# Fitting a minibinder to a ubiquinol-cytochrome C chaperone

A phenylalanine offers the standout aromatic ring of this binding site, beside a glutamate and an alanine-rich helix. The target is a ubiquinol-cytochrome C chaperone from Rhodospirillales, possibly just one domain of it, and its partner is a 69-residue minibinder. Every structure and every effect on binding described here is a computed prediction, with nothing measured.

Target sequence: MIWKRFFASQQRDPAAWSLYEAIVAQARTPGLYRDLGIPDSLDGRFEAIVLHLVLVLRRLKRDFPEGLDLAEALQEAFFADMDRSLREMGAGDLGVGKRVKRMAEGFMGRLGSYEAALDRFPVDGEENLRAVLRRNVFGTLPDGQGDLAGLAAYALAQAAALDAQDGTELRQGRPTFVAASVVAENG

Starting binder: MSAKEFIKKNPKVVEIMIDKFGVKPEDLEEVVESLMTLNLKEKKERKDVFGPFSETDIRALKAIVEHAQ

Modelled complex:
């Protein structure tokens, strides 16, 4: 069942898979882990993908209706990739739907929290965004580990870069991302 | 590129700096020029034009300007 949705999504929206691959590539950038302190663990790598995915989805939804359809296809690509990863880790068919559903619920919570923090930034400043990042990305780390101010700056810069990017180019699957190194105080 | 040239060529970035980060239009040229010369690795006193901004804001604004160049 999910393979039919995966293949249909791939055939229908190659731009969505191009975007997803670019998101994953950016989320693997060493500076996020080395310089900004995202844990280089399964959970930290998941949170990095989710952060970038939320930023791109938020930008796409500005461009009605073309952006909305692509945002839906991008979410489907993410869930298809997560389902494949869970199966490769030995999950098999037993409970895959349940695990994907739980992950989807967790993702939707993150989407809402990040979007609210970014929308409120011009009025409230960075504190809500820092709180969301601390909880989601640094929640398992000892106190004071990770560059929370830097990661918040990174998220704000990425949001701004996507906001300034031409929507047509983005929808063709060619996002331009800010490099983590330009935010870091240590090189 | 000069700060004046940057501002002219990047109206969407400038709009974001004003609307999202609260950069005042009258300070815009000085803020952009200062960001262009800012080195985040050096522990120097911040310029007075950055006084209203948090460290997170300054780091984000620097990254935005570098990315748009």
């Amino acid at each position: 069942m999910i393979w039919k949705r995966f293949f249909a999504s791939q055939q229908r929206d190659p731009a969505a898979w191009s975007l997803y691959e670019a998101i994953v590539a950016q989320a693997r950038t060493p500076g996020l882990y080395r310089d900004l302190g995202i844990p280089d663990s399964l959970d930290g790598r998941f949170e990095a993908i989710v952060l970038h995915l939320v930023l791109v989805l938020r930008r796409l939804k500005r461009d009605f209706p073309e952006g909305l359809d692509l945002a839906e296809a991008l979410q489907e690509a993410f869930f298809a990739d997560m389902d494949r990863s869970l199966r490769e880790m030995g999950a098999g068919d037993l409970g895959v739907g349940k695990r994907v559903k739980r992950m989807a619920e967790g993702f939707m919570g993150r989407l809402g929290s990040y979007e609210a923090a970014l929308d409120r930034f011009p009025v409230d400043g960075e504190e809500n965004l820092r709180a969301v990042l601390r909880r989601n990305v640094f929640g398992t780390l000892p106190d004071g580990q990770g560059d929370l101010a830097g990661l918040a700056a990174y998220a704000l810069a990425q949001a701004a870069a996507l906001d300034a990017q031409d929507g047509t180019e983005l929808r063709q699957g060619r996002p331009t991302f800010v490099a983590a190194s330009v935010v870091a105080e240590n090189g | 590129m000069s700060a004046k040239e940057f501002i002219k060529k990047n109206p969407k970035v400038v709009e974001i700096m004003i609307d999202k980060f609260g950069v005042k239009p009258e300070d815009l040229e000085e803020v952009v020029e200062s960001l262009m010369t800012l080195n985040l690795k050096e522990k120097k006193e911040r310029k007075d034009v950055f006084g209203p901004f948090s460290e997170t804001d300054i780091r984000a604004l620097k990254a935005i300007v570098e990315h748009a160049q």

Each step mutates the binder and compares the result with the running best, which at first is the starting design.

## Helix contacts and the edge of the site

What happens when Ala63 to Val and Ile64 to Phe are made together in the binder's fifth helix? Predicted affinity falls sharply. Ala63 originally rests against the target's Val182, and Ile64 against its Ala157 and Ala160, but the variant cannot be placed reliably. Both replacements add bulk, which may hold the helices apart, though neither can be blamed individually. The pair is dropped.

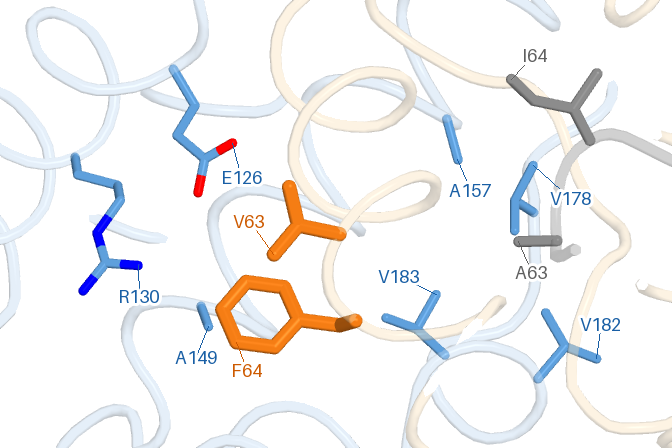
Ala63 to Val and Ile64 to Phe, laid onto the earlier pose near target Ala157, Val178 and Val182, with old side chains gray, new ones orange and target residues blue. In every panel, a dashed line is a polar contact in that particular model; the text goes by what most predictions agree on, which may be fewer bonds.

How does Lys12 to Ile fare in the second helix? It is expected to be a much weaker binder and is discarded. Lys12 lies against the target's Ala164 and near the like charge of its Arg62. Removing that charge might seem helpful, yet no dependable pose emerges. Perhaps a stiff, branched side chain fits less well than flexible lysine.

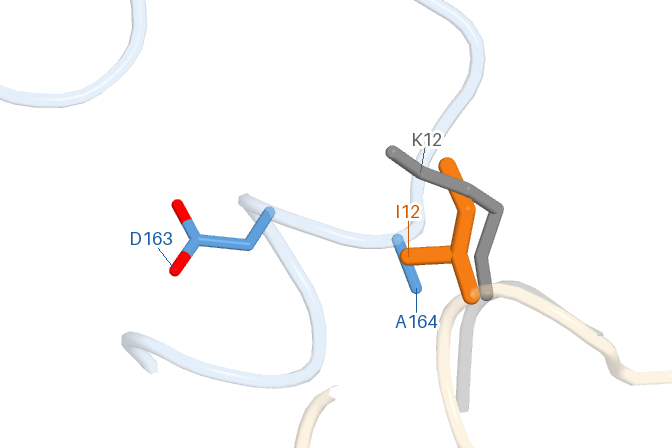
Lys12 to Ile, overlaid on the earlier pose beside target Asp163 and Ala164.

What does Lys41 to Tyr do in the fourth helix? It brings a large predicted loss, so lysine stays. Lys41 only grazes the target's Glu185 and Gly187, and the tyrosine variant has no trustworthy placement. Such faint contacts do not explain so large an effect.

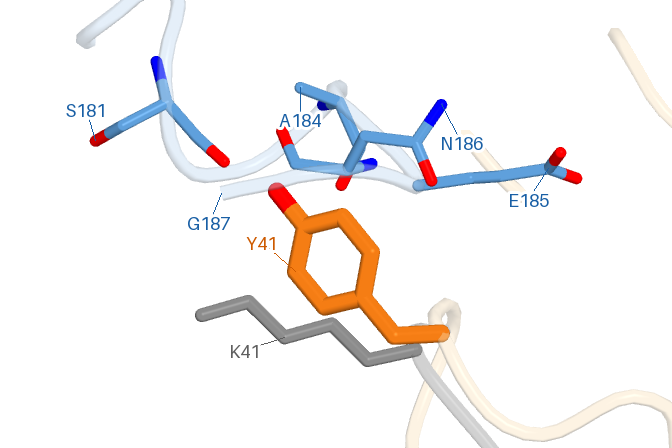
Lys41 to Tyr, overlaid on the earlier pose near target Glu185, Asn186 and Gly187.

What comes of pairing Lys20 to Pro with Ala60 to Met? Predicted affinity drops steeply, and both are rejected. Lys20 leans on the target's Pro122 and Ala60 on its Ala153, whereas the variant's position is uncertain. Proline could disrupt the second helix, and methionine could overfill the space beside the fifth. This step cannot separate the two.

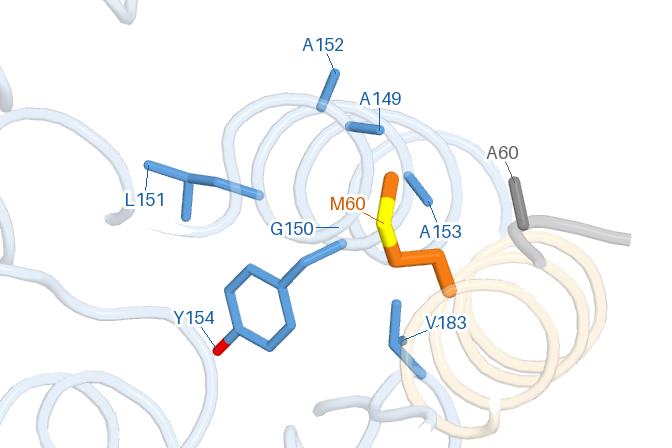
Ala60 to Met, with the variant laid onto the earlier pose near target Ala152, Ala153 and Tyr154.

And Ala60 to Asp on its own? This too is expected to be a far weaker binder, and alanine stays. The methyl group that meets the target's Ala153 gives way to a carboxylate, and the complex is no longer modelled with confidence. A larger, charged group is probably hard to bury against this nonpolar surface.

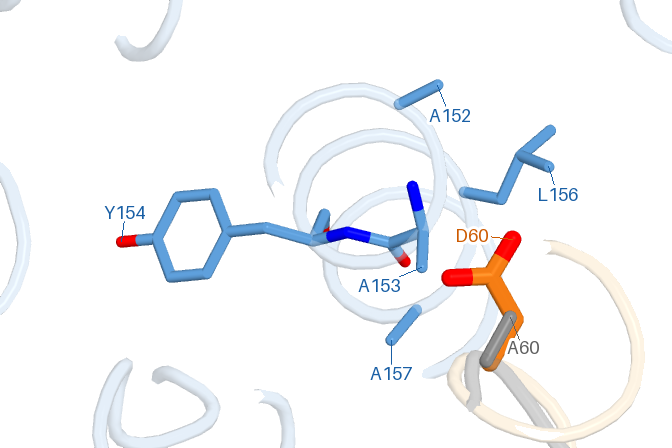
Ala60 to Asp, overlaid on the earlier pose by target Ala153, Leu156 and Ala157.

## Around the start of the fifth helix

What follows from Pro52 to Lys, in the loop before the fifth helix? The result is a predicted gain, and this design becomes the running best. Neither residue keeps a steady contact with the target, although the binder's Glu55 now settles against target Ala149. Any benefit seems indirect: replacing rigid proline may let the loop position the helix more comfortably.

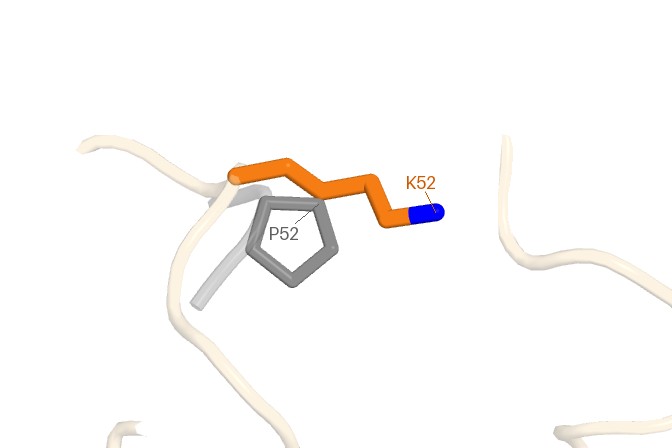
Pro52 to Lys, with no target residue close enough to be drawn.

Does Thr56 to Val make a difference? Predicted affinity is about the same, so threonine is retained. Valine gives up the hydroxyl and its hydrogen bond to the target's Glu126, but still fits against Glu126, Ala152 and Ala153, and also lies against Ala149. The two side chains are nearly the same shape, suggesting that fit matters more here than that bond.

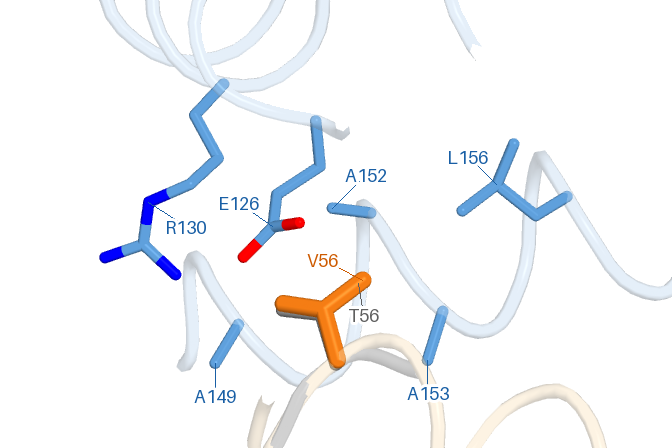
Thr56 to Val among target Glu126, Arg130, Ala149, Ala152 and Ala153.

What about Lys43 to Leu together with Asp57 to Glu? The variant is expected to be a stronger binder, and both mutations join Lys52 in the new running best. Position 43 loses a glancing contact with the target's Glu185. The longer Glu57 reaches the target's Phe121, while remaining near the like charge of Glu126.

Elsewhere, binder Thr56 gains a hydrogen bond to target Arg130, and binder Glu66 meets target Val182. The binder's Leu40 loses its hold on Val183, its Glu55 on Ala149, and its Arg59 a salt bridge to Glu185. Reaching the aromatic ring is a plausible benefit, but neither mutation is tested alone.

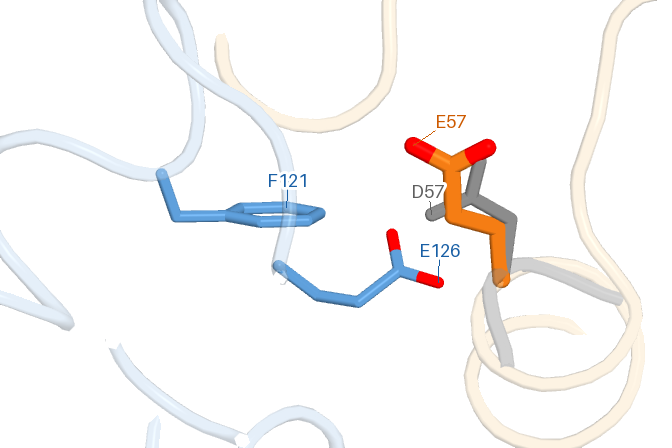
Asp57 to Glu beside target Phe121 and Glu126.

## The aromatic patch and the helix beside it

How is Phe21 to Gln received in the second helix? It carries a large predicted loss and is set aside. Phe21 touches both Phe121 and Leu156 of the target, while glutamine keeps only Phe121. The binder shifts, losing the hydrogen bond from its Thr56 to the target's Ala149 backbone and the contact from its Glu66 to Val182. A polar amide seems a poor substitute for a ring spanning this hydrophobic patch.

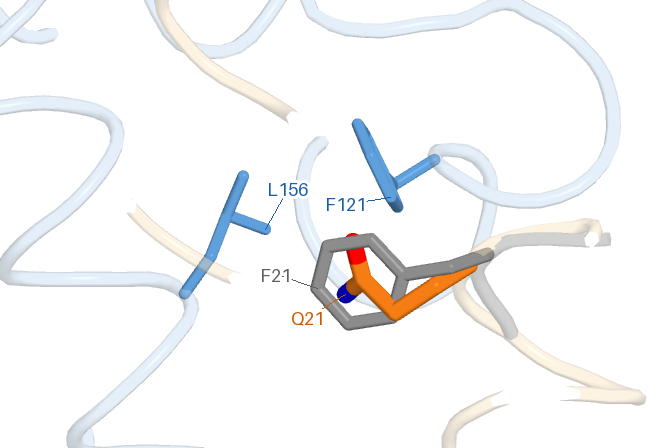
Phe21 to Gln next to target Phe121 and Leu156.

What do Thr56 to Tyr and His67 to Arg do in combination? Predicted affinity falls a long way, and neither is kept. Thr56 nestles against the target's Glu126, Ala152 and Ala153, hydrogen bonding to Arg130 and the Ala149 backbone, while His67 rests on target Thr176 and Val178. No reliable arrangement is found for the variant. Tyrosine may be too big for a spot that accepts valine, but arginine could also be responsible.

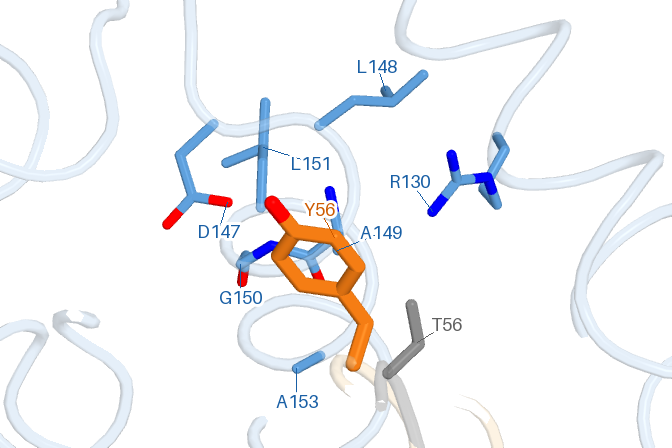
Thr56 to Tyr, with the variant laid onto the earlier pose near target Arg130, Ala149 and Ala153.

What is the effect of reversing a charge with Glu57 to Lys? Predicted affinity holds steady, and glutamate stays. Lysine preserves the contact with the target's Phe121 and removes the like-charge pairing with Glu126, while binder Glu55 returns to target Ala149. That apparent repulsion seems to cost little.

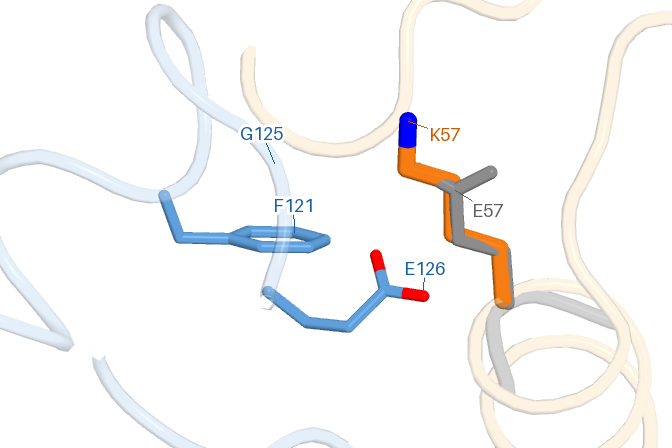
Glu57 to Lys near target Phe121, Gly125 and Glu126.

Where do Leu40 to Tyr and Ala63 to Ile lead? There is no clear predicted gain or loss, so the running best stands. Tyr40 lies more fully against the target's Glu185 than leucine does. Ile63 replaces alanine's light touches with firmer contacts to target Ala153, Ala157, Val178 and Val183.

The binder's Glu55 regains Ala149, but its Glu66 leaves Val182 and its His67 leaves Thr176, so the changes may cancel. Room for isoleucine at 63 also hints, without proof, that Phe64 is the more troublesome mutation in the first step.

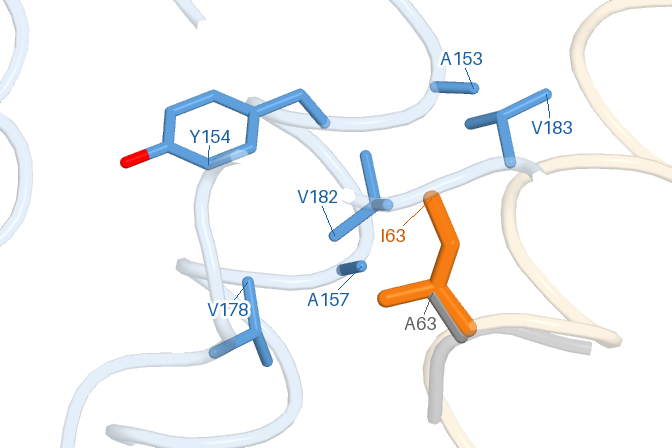
Ala63 to Ile among target Ala153, Ala157, Val178, Val182 and Val183.

How does Glu57 to Arg compare? It is expected to bind about as well as the running best and is not adopted. Arginine keeps the contact with target Phe121 and forms a salt bridge with Glu126. Binder Glu55 again meets target Ala149, while binder Ala60 loses target Leu156. Glutamate, lysine and arginine all reach the ring and fare alike, suggesting that charge matters little here.

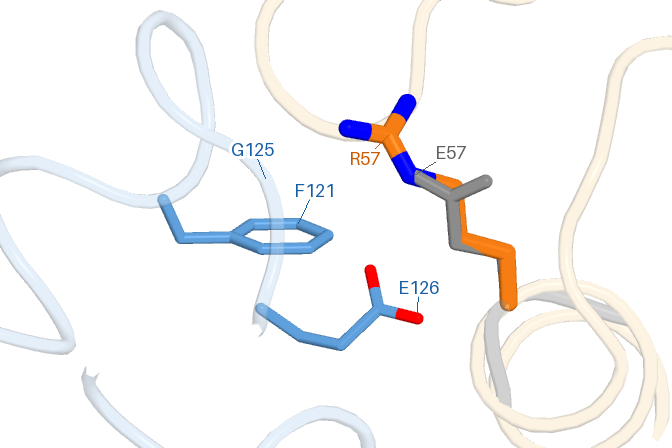
Glu57 to Arg near target Phe121, Gly125 and Glu126.

What results from Phe21 to His alongside Glu55 to Arg? The predicted loss is large, and both are discarded. The binder adopts a different pose, with His21 hydrogen bonding to target Asp69 instead of covering Phe121 and Leu156. Arg55 has no lasting contact, where glutamate brushes target Ala149. This agrees with Gln21 in suggesting a need for a hydrophobic ring, though Arg55 may contribute.

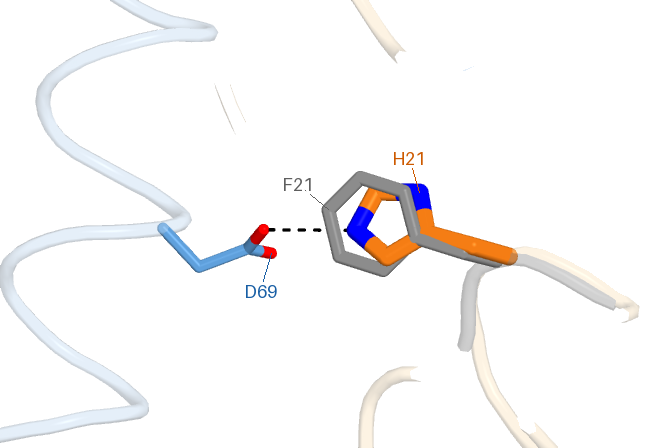
Phe21 to His beside target Asp69, with the old binder laid onto the new pose.

## The rim and the helix face

How do Val13 to Ala and Arg59 to Tyr perform together? The design is expected to be a much weaker binder and goes no further. Val13 only skims the target's Ala164, but Arg59 forms a salt bridge with target Asp147 and a hydrogen bond to the Val183 backbone. The variant cannot be positioned with confidence. Tyrosine cannot replace that salt bridge, though a smaller residue at 13 might also loosen the binder's own fold.

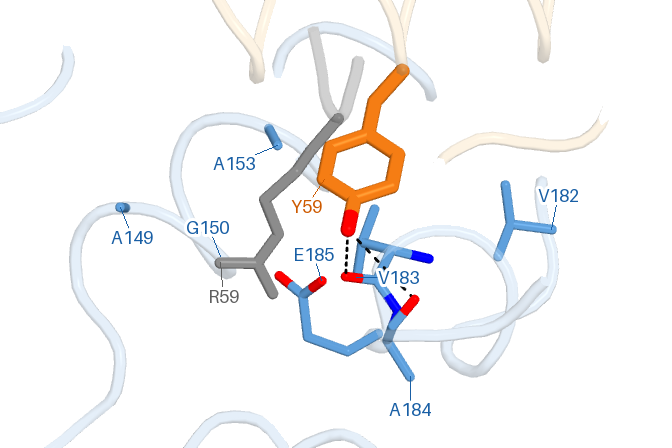
Arg59 to Tyr near target Ala149, Val183 and Glu185.

Does Glu15 to Lys in the second helix change anything? Predicted affinity is essentially unchanged, and Glu15 remains. Neither side chain has a persistent contact with the target, which probably explains why either charge is accepted.

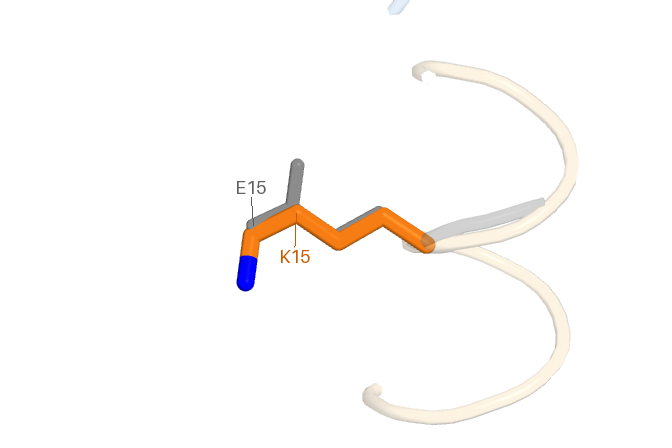
Glu15 to Lys, with no target residue near enough to appear.

What does Leu40 to Arg bring to the fourth helix? Predicted affinity stays level, so leucine is kept. Where leucine just brushes the target's Glu185, arginine lies against it and hydrogen bonds to the backbone of Ala184 and Glu185. Binder Glu55 also regains target Ala149. Bonds to this loop near the end of the chain may be too exposed to water to add much.

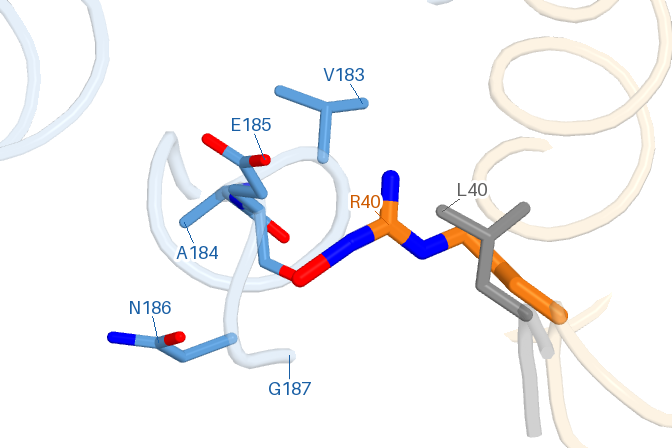
Leu40 to Arg beside target Ala184, Glu185 and Asn186.

What happens with Ala60 to Arg in the fifth helix? Predicted affinity falls heavily, and the mutation is rejected. In the running best, Ala60 tucks against the target's Ala153 and Leu156, while arginine yields no convincing pose. Aspartate, arginine and methionine (the last in a pair) all accompany large predicted losses, so lack of room is the simplest shared explanation.

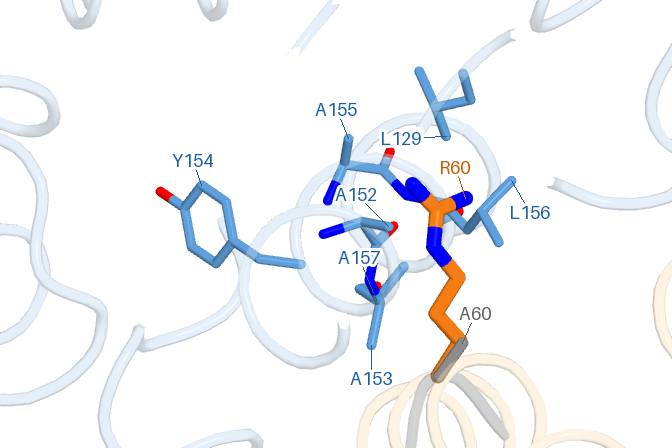
Ala60 to Arg, overlaid on the earlier pose near target Ala153, Leu156 and Ala157.

## What this target wants from a binder

The best design overall carries Lys43 to Leu, Pro52 to Lys and Asp57 to Glu. Its interface is modelled with confidence, and it is expected to be a far stronger binder than the start.

Final binder: MSAKEFIKKNPKVVEIMIDKFGVKPEDLEEVVESLMTLNLKELKERKDVFGKFSETEIRALKAIVEHAQ

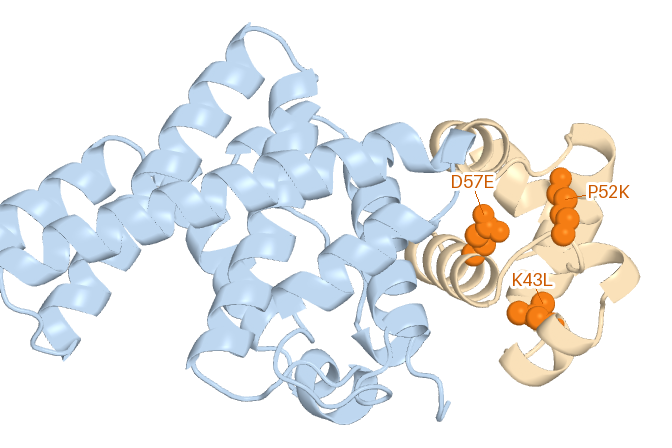
The whole final complex, with the target pale blue, the binder pale orange and side chains that differ from the start as orange spheres.

The predictions favor a close fit along the target's alanine-rich helix, with a hydrophobic ring at binder position 21 covering target Phe121 and Leu156. They favor tiny alanine at 60 and compact threonine or valine at 56. A long side chain of either charge at 57 reaches Phe121, and lysine is preferred to proline in the loop at 52.

On less direct evidence, they favor keeping the binder's Ile64 against target Ala157 and Ala160, its Arg59 paired with Asp147, and its His67 against Thr176 and Val178. Binder Ile16, Lys20 and Ser54 also contribute contacts, though none is tested alone.

The changes to avoid are bulk or charge at 60, a polar residue at 21, and replacing Lys12 with isoleucine or Lys41 with tyrosine. Positions 15 and 40 are more forgiving, but extra hydrogen bonds from 40 or a salt bridge from 57 bring no predicted gain.